# Mutating a minibinder against a Salinibacter ruber cellulase

The starting design is an 81-residue minibinder that lays its strands and loops against the C-terminal region of a cellulase from Salinibacter ruber. Structures and binding outcomes here are all computed, with no affinity measurements behind them.

Target: MHLSTRTTTWTRALSTALTTLLTAALMTFAAGCGGAGANGEGDGDGDQTVVPAAPTGLEATPTDGEVSLSWDAPDDAESYNVYRATESGVETTDPVAEGRTETSYADTDVENGTTYFYVVTAVADEEGDPSSETEGTPFAAPSALAGTSEDSQIQLDWSGGAGADAYNVYRSERSTDGASGDPLASGVSSASYTDESAENGTTYYYRVTSVNPEDAESNASNEVEKTPFDDPPDRP

Starting binder: MERLLNGDDFVIRIYKSDDGKHLYVEVFTAKYHVKMEIPKEKWSDVEKIAEKAVKALEELLSENNVTEEDLEEAVRKVIEE

The predicted pose of the binder on its target:
């Protein structure tokens, strides 16, 4: 029984932020101090240049006109630089964001349908090695979903989202606040779909989402409400 | 004479009876079937009536809780106006 099939489309950004805060707050000393090196040396020193480790957990979340990045803070990081390219193999020579102190960045200087590649460095006294590379293709949700009620079917049309690779069609017998559960059809390549499984006299609610090349799914379109019905009988 | 006009949520049929003495407009939706006669003095206006009916029904049926009486009244107004 899969009645609770609501797929959560919630972003991970909130979870990442909470994890980062908890990690920072829990540093405690558990050491029984054996005191090696207590002989006046290494007063924390000694003047060592601090180079942080590469950030981990770099994730891109593409949306309409934006790629949102998040990552995990390495120890000793004071700030971060973000680098971007349109091909894999991002070089760390010309950042798109420099000196960021948060572990997230929203890149809004992007075009829907173009795939961007990112790495992030952490900086302290010097800039460290870059993170693993991630990619994101910003893309728009479909709009202007419309339908036509026909005999035993519903014809759906919409305006395609810029940067979409495919569409998912959702159907419910109740109005919903978004797309949830398993789609009625997935991977639809055209900005149209015919629901041939609809039953005359039953009211259906439809929404459509865009899917980008990385299988990210957009917010849902507007909802349409349709009830298919019989063709008119022969006239008297 | 018979005409079918399709909208997103309805079909309108306008036809003349076999004896030629009556002209009818029918509306089919998922819930209701309405049939009304077009008065003979309006027969020359039938194309205008058809176009107005499509527009009026598209607007009406975009609303919630449309009743059969609402549908009948919308059609009647289009015929009379």
């Amino acid at each position: 029984m899969h009645l609770s099939t609501r797929t959560t489309t919630w972003t991970r950004a909130l979870s990442t932020a909470l994890t980062t805060l908890l990690t920072a707050a829990l540093m405690t000393f558990a050491a029984g101090c054996g005191g090696a090196g207590a002989n006046g040396e290494g007063d924390g020193d000694g003047d060592q240049t601090v180079v942080p480790a590469a950030p981990t957990g770099l994730e891109a979340t593409p949306t309409d006109g934006e790629v949102s990045l998040s990552w995990d803070a390495p120890d000793d990081a004071e700030s971060y630089n973000v680098y971007r390219a349109t091909e894999s193999g991002v070089e760390t020579t010309d950042p798109v964001a420099e000196g960021r102190t948060e572990t997230s960045y929203a890149d809004t200087d992007v075009e829907n349908g173009t795939t961007y590649f990112y790495v992030v460095t952490a900086v302290a006294d010097e800039e460290g090695d870059p993170s693993s590379e991630t990619e994101g293709t910003p893309f728009a949700a479909p709009s202007a979903l419309a339908g036509t009620s026909e005999d035993s079917q519903i014809q759906l049309d919409w305006s395609g989202g810029a940067g979409a690779d495919a569409y998912n069609v959702y159907r419910s017998e109740r109005s919903t606040d978004g797309a949830s559960g398993d789609p009625l059809a997935s991977g639809v390549s055209s900005a149209s779909y015919t629901d041939e499984s609809a039953e005359n006299g039953t009211t259906y609610y439809y929404r459509v989402t865009s899917v980008n090349p990385e299988d990210a799914e957009s917010n849902a379109s507007n909802e349409v409400e349709k009830t298919p019905f019989d063709d008119p009988p022969d006239r008297p | 004479m018979e005409r079918l006009l399709n909208g997103d949520d309805f079909v309108i049929r306008i036809y003349k009876s076999d004896d030629g003495k009556h002209l009818y407009v029918e509306v089919f939706t998922a819930k209701y079937h309405v049939k009304m006669e077009i008065p003979k003095e309006k027969w020359s206006d039938v194309e205008k009536i058809a176009e107005k009916a499509v527009k009026a029904l598209e607007e009406l049926l975009s609303e919630n809780n449309v009743t059969e009486e609402d549908l009948e009244e919308a059609v009647r107004k289009v015929i009379e106006e």

At one end of the interface, binder D8 and D9 hydrogen-bond to the target's T148–S149 strand, and D9 forms a salt bridge with target K226. In the middle, binder V11, F28 and A30 cover target T227, F229, P232 and P233. At the other end, binder E2, R13, Y15, K16 and D18 gather around target R235. Each step mutates the best design so far, and all mutations refer to the binder.

## The aspartate loop and second strand

The D8S/F10V/E72K variant is predicted to be a much weaker binder than the starting design. D8 bonded to target T148 and S149, F10 grazed target F229, and helical E72 had no lasting contact. The variant has no reliable placement on the target, so the cause is unclear.

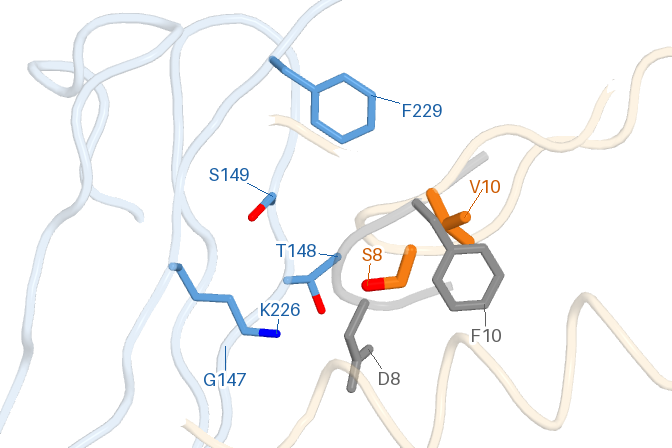
D8S and F10V near target T148, S149 and F229, with old side chains gray, new ones orange and target residues blue. Only one of the repeated predictions is pictured each time, with dashes for its possible hydrogen bonds; the description keeps to bonds found in a majority of the models.

Introducing D8Y/V11W sharply lowers predicted affinity and leaves the binding mode uncertain. V11 sat against target F229 and P232, where tryptophan may be too large. Tyrosine could likewise crowd the backbone bond between position 8 and target S149.

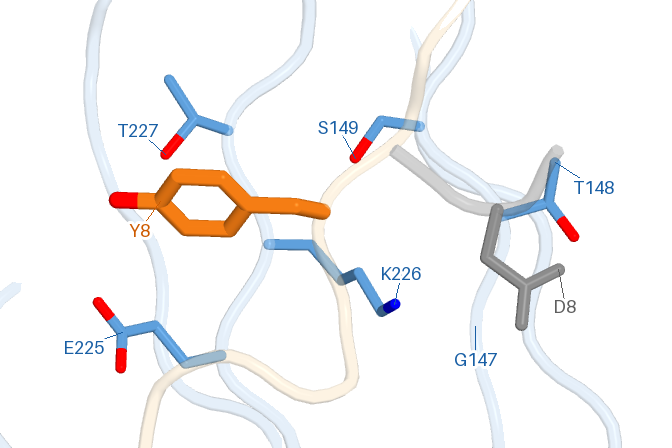
D8Y beside target T148, S149 and K226.

Given F10Y/V11P/R13E, modelled binding drops steeply, and no dependable complex forms. Proline lacks the backbone NH used in strand pairing and may distort the second strand. Glutamate reverses the charge of R13, which bonded to the backbone of target P233 and lay against R235.

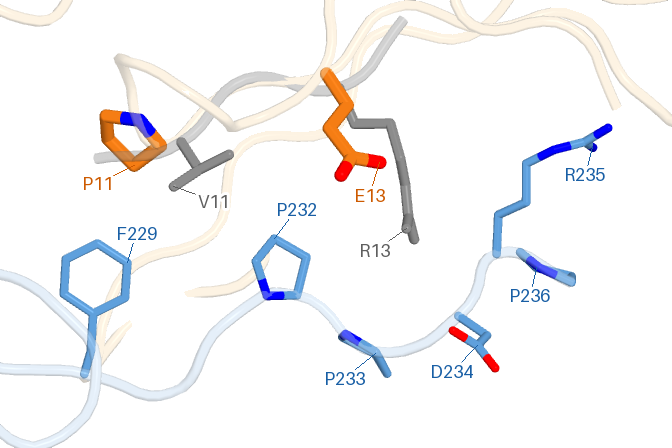
R13E and V11P with target F229, P232, P233 and R235.

V11I/R13Q probably improves binding, by prediction, and the variant becomes the best design so far. I11 covers target F229 and P232 as valine did, with slightly more hydrocarbon. Q13 keeps the bond to the P233 backbone and adds one to R235, plausibly a better neighbour for that arginine than another positive charge.

The binder also shifts: its Y15 gains a hydrogen bond and E26 a salt bridge to R235, while E2 loses its salt bridge and K16 its backbone bond. The two mutations cannot be credited separately.

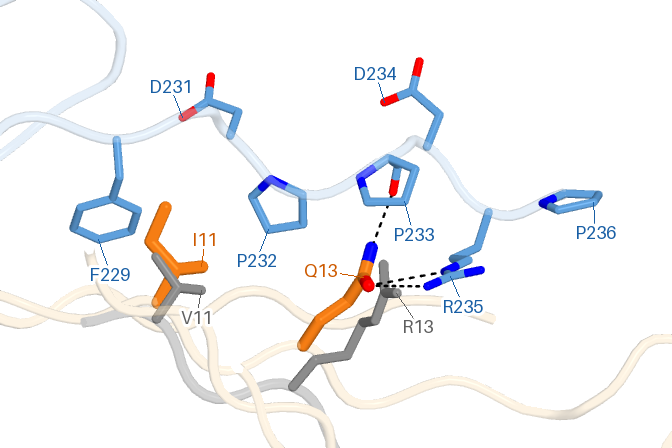
R13Q and V11I with target F229, P232, P233 and R235.

## Around target T227, F229 and R235

Swapped into the best design so far, T29S/K31F boosts predicted binding and is carried forward. Position 29 only brushes target F229 either way. K31 had no stable partner, whereas F31 rests on target T227, so added nonpolar contact is a reasonable explanation. The binder moves too, bringing D9 against target K226 and breaking the bond from D8 to target T148.

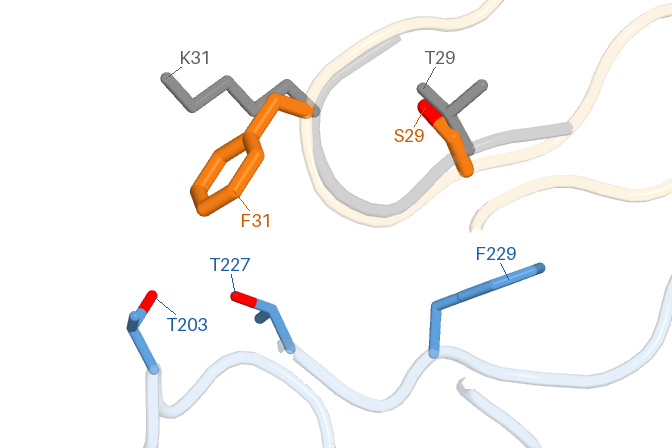
K31F and T29S near target T203, T227 and F229.

Following E2F/I11F/Y15L, the binder is expected to bind far more weakly, and its position is unresolved. E2 and Y15 both lay against target R235, and leucine cannot replace the tyrosine's hydrogen bond. F11 again puts a ring where compact side chains fitted against target F229 and P232.

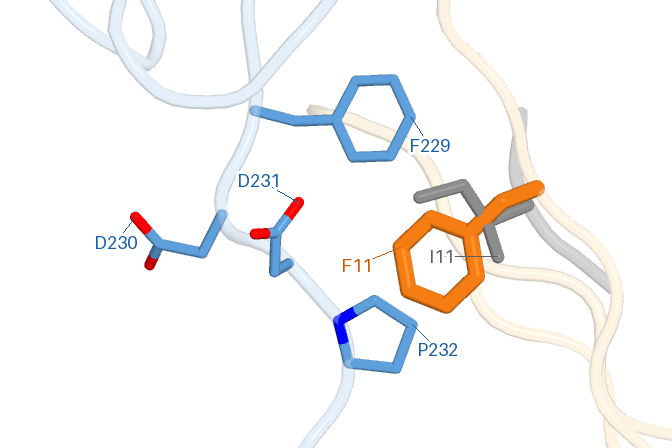
I11F beside target F229 and P232.

The Q13W/S29A variant is a much weaker binder in the prediction, with no convincing docked arrangement. S29 hardly met the target, so suspicion falls on W13, whose bulky ring is unlikely to reproduce glutamine's bonds to target P233 and R235.

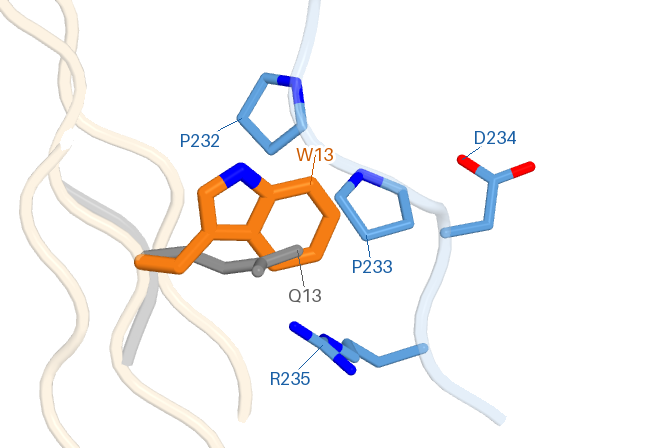
Q13W beside target P232, P233 and R235.

## The first strand and neighbouring loop

Introducing E2S/N6R/F10A keeps predicted affinity about the same, and the mutations are not retained. S2 still lies against target R235, and A10 touches the target only lightly. R6, replacing an asparagine without steady contacts, forms a salt bridge with target D231.

In a shifted arrangement, binder S2, L4 and R6 also pair backbones with the target's N-terminal segment, between T5 and W10. Binder D8 regains its bond to T148, but D9 loses its bond to S149 and its packing on K226. These gains and losses may cancel.

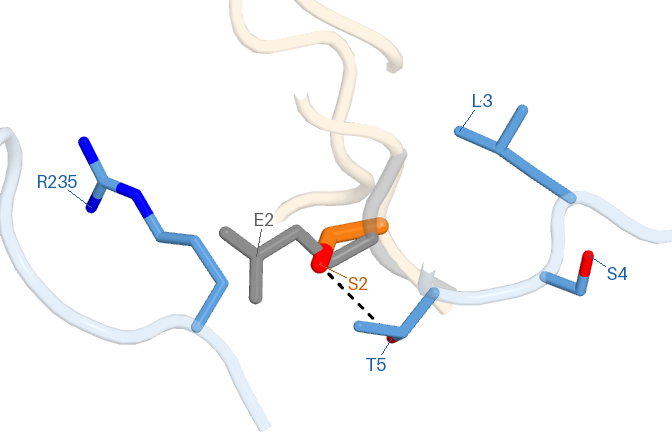
E2S with target L3, S4, T5 and R235.

Given D8Y/I11Y, predicted binding falls heavily, and the complex is poorly defined. Aromatic rings again replace smaller residues facing target S149 and the F229–P232 patch. Crowding at either site could be responsible.

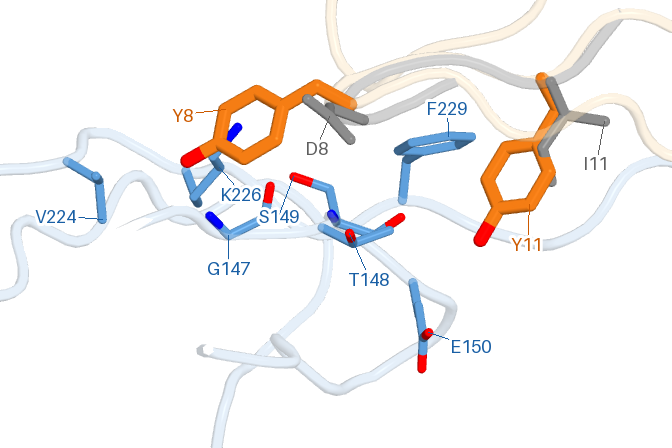
I11Y and D8Y near target T148, S149, K226 and F229.

D8F/D9Y probably impairs binding severely, as the prediction finds no settled fit. Besides adding bulk at position 8, it removes the D9 carboxylate, which suited both the hydrogen bond to target S149 and the salt bridge to K226.

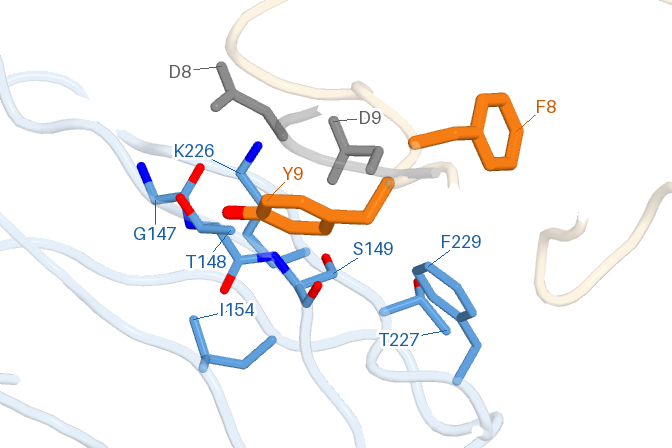
D9Y and D8F with target T148, S149 and K226.

Swapped into the best design so far, E2S/D8S/K35V does not appreciably alter modelled binding and is set aside. S2 still leans on target R235, and position 35 has no steady contact before or after. S8 preserves the backbone bond to target S149, suggesting that the aspartate's charge is dispensable here.

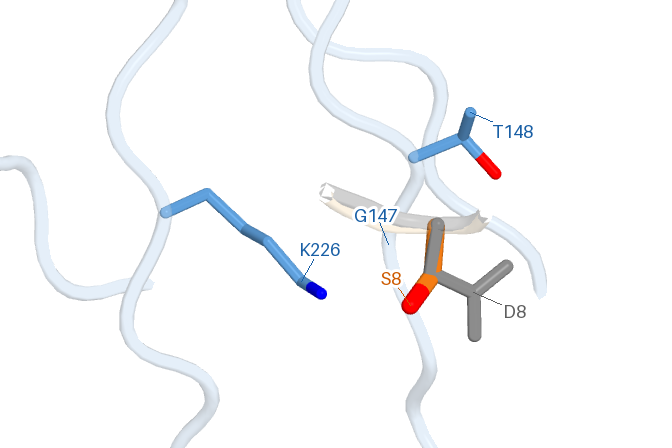
D8S beside target G147, T148 and K226.

## The loops and the residues facing R235

Following D8E/D9L/A30G, the binder is predicted to bind much more weakly, without a trustworthy placement. Leucine cannot make D9's polar contacts with target S149 and K226, and the acid at position 8 evidently does not compensate. Glycine also removes the methyl group of A30, which rested on target T227.

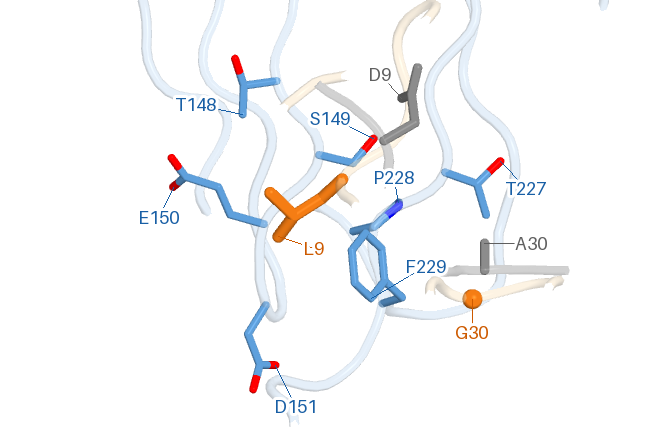
D9L and A30G with target S149, T227 and F229.

The F10W/E26G/F31R variant is computed to be a far weaker binder, with no clear binding mode. It enlarges a residue that skimmed target F229, deletes E26's salt bridge to target R235, and replaces the ring on target T227 with a charged chain. Any of these could contribute.

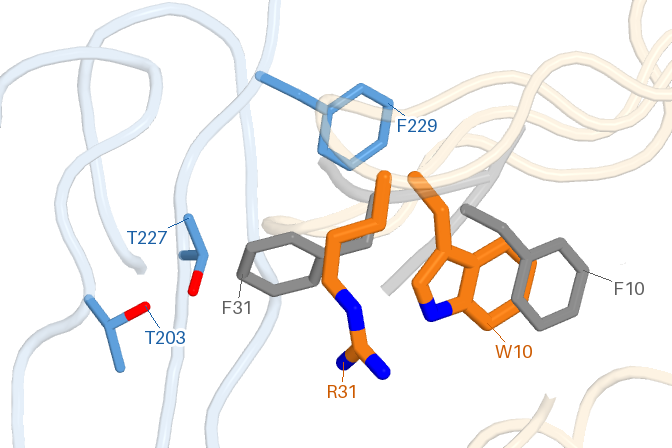
F31R and F10W near target T203, T227 and F229.

Introducing Q13L/A30Y greatly lowers expected affinity, and the binder cannot be placed with confidence. Leucine has no amide for hydrogen bonds to target P233 and R235. Tyrosine may overfill the space that alanine occupied against target T227.

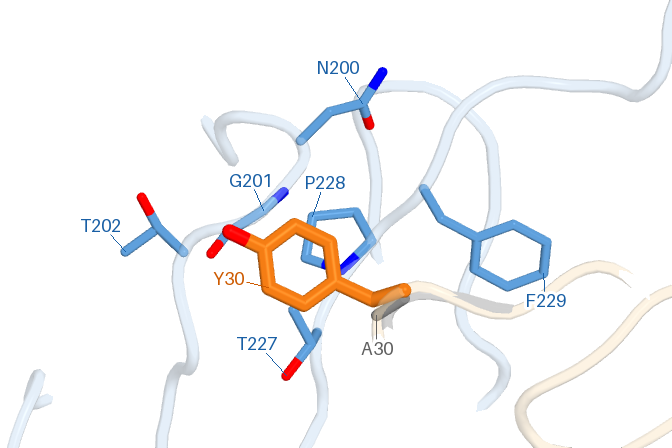
A30Y beside target T227, P228 and F229.

## The first strand, its loop and the first helix

Given E2S/F10G/A53I, predicted binding drops markedly, and the docking is uncertain. The contacts do not explain this: E2S was tolerated earlier, F10 scarcely reached target F229, and A53 had no steady target contact. Glycine in the loop or isoleucine in the helix may disturb the binder's own fold.

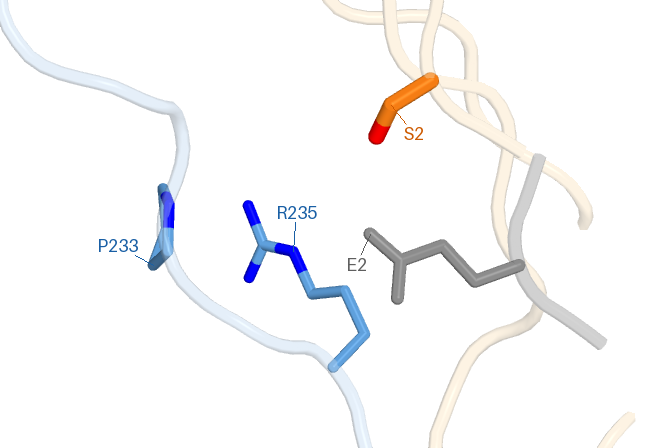
E2S near target P233 and R235.

N6Q/D8S/K52R probably improves binding, according to the prediction, and is kept. Unlike the shorter asparagine, Q6 reaches the target, lying against T148 and hydrogen-bonding to the S149 backbone. S8 maintains its own backbone bond to S149, while position 52 stays without a steady contact. Q6 is the likeliest contributor, though it is not tested alone.

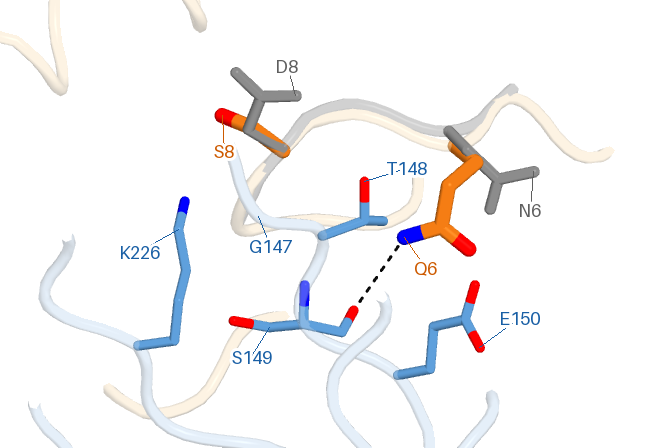
D8S and N6Q with target T148, S149 and K226.

## The interface as a whole

The best design overall carries N6Q/D8S/V11I/R13Q/T29S/K31F/K52R. It is predicted to bind far better than the starting design, with a confidently modelled interface.

Final binder: MERLLQGSDFIIQIYKSDDGKHLYVEVFSAFYHVKMEIPKEKWSDVEKIAERAVKALEELLSENNVTEEDLEEAVRKVIEE

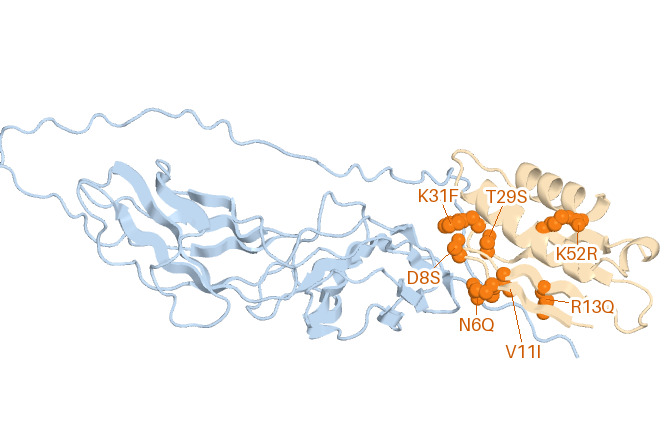
The final complex, with the target pale blue, the binder pale orange and side chains that differ from the start as orange spheres.

At the target's T148–S149 strand and K226, the predictions favor glutamine at binder position 6, a small polar residue at 8 that preserves backbone pairing, and aspartate at 9. Over target T227, F229, P232 and P233, they favor nonpolar side chains of suitable size: isoleucine at 11, alanine at 30 and phenylalanine at 31, alongside the unchanged F28. Around target R235, they favor hydrogen-bonding and acidic partners, namely binder Q13, Y15 and E26.

They disfavor aromatic rings at binder positions 8, 11 and 30, proline at 11, hydrophobic replacements at 9 and 13, and removal of the side chains bonding to R235. Because every mutation is tested in combination, these preferences are inferences, best supported where several variants agree.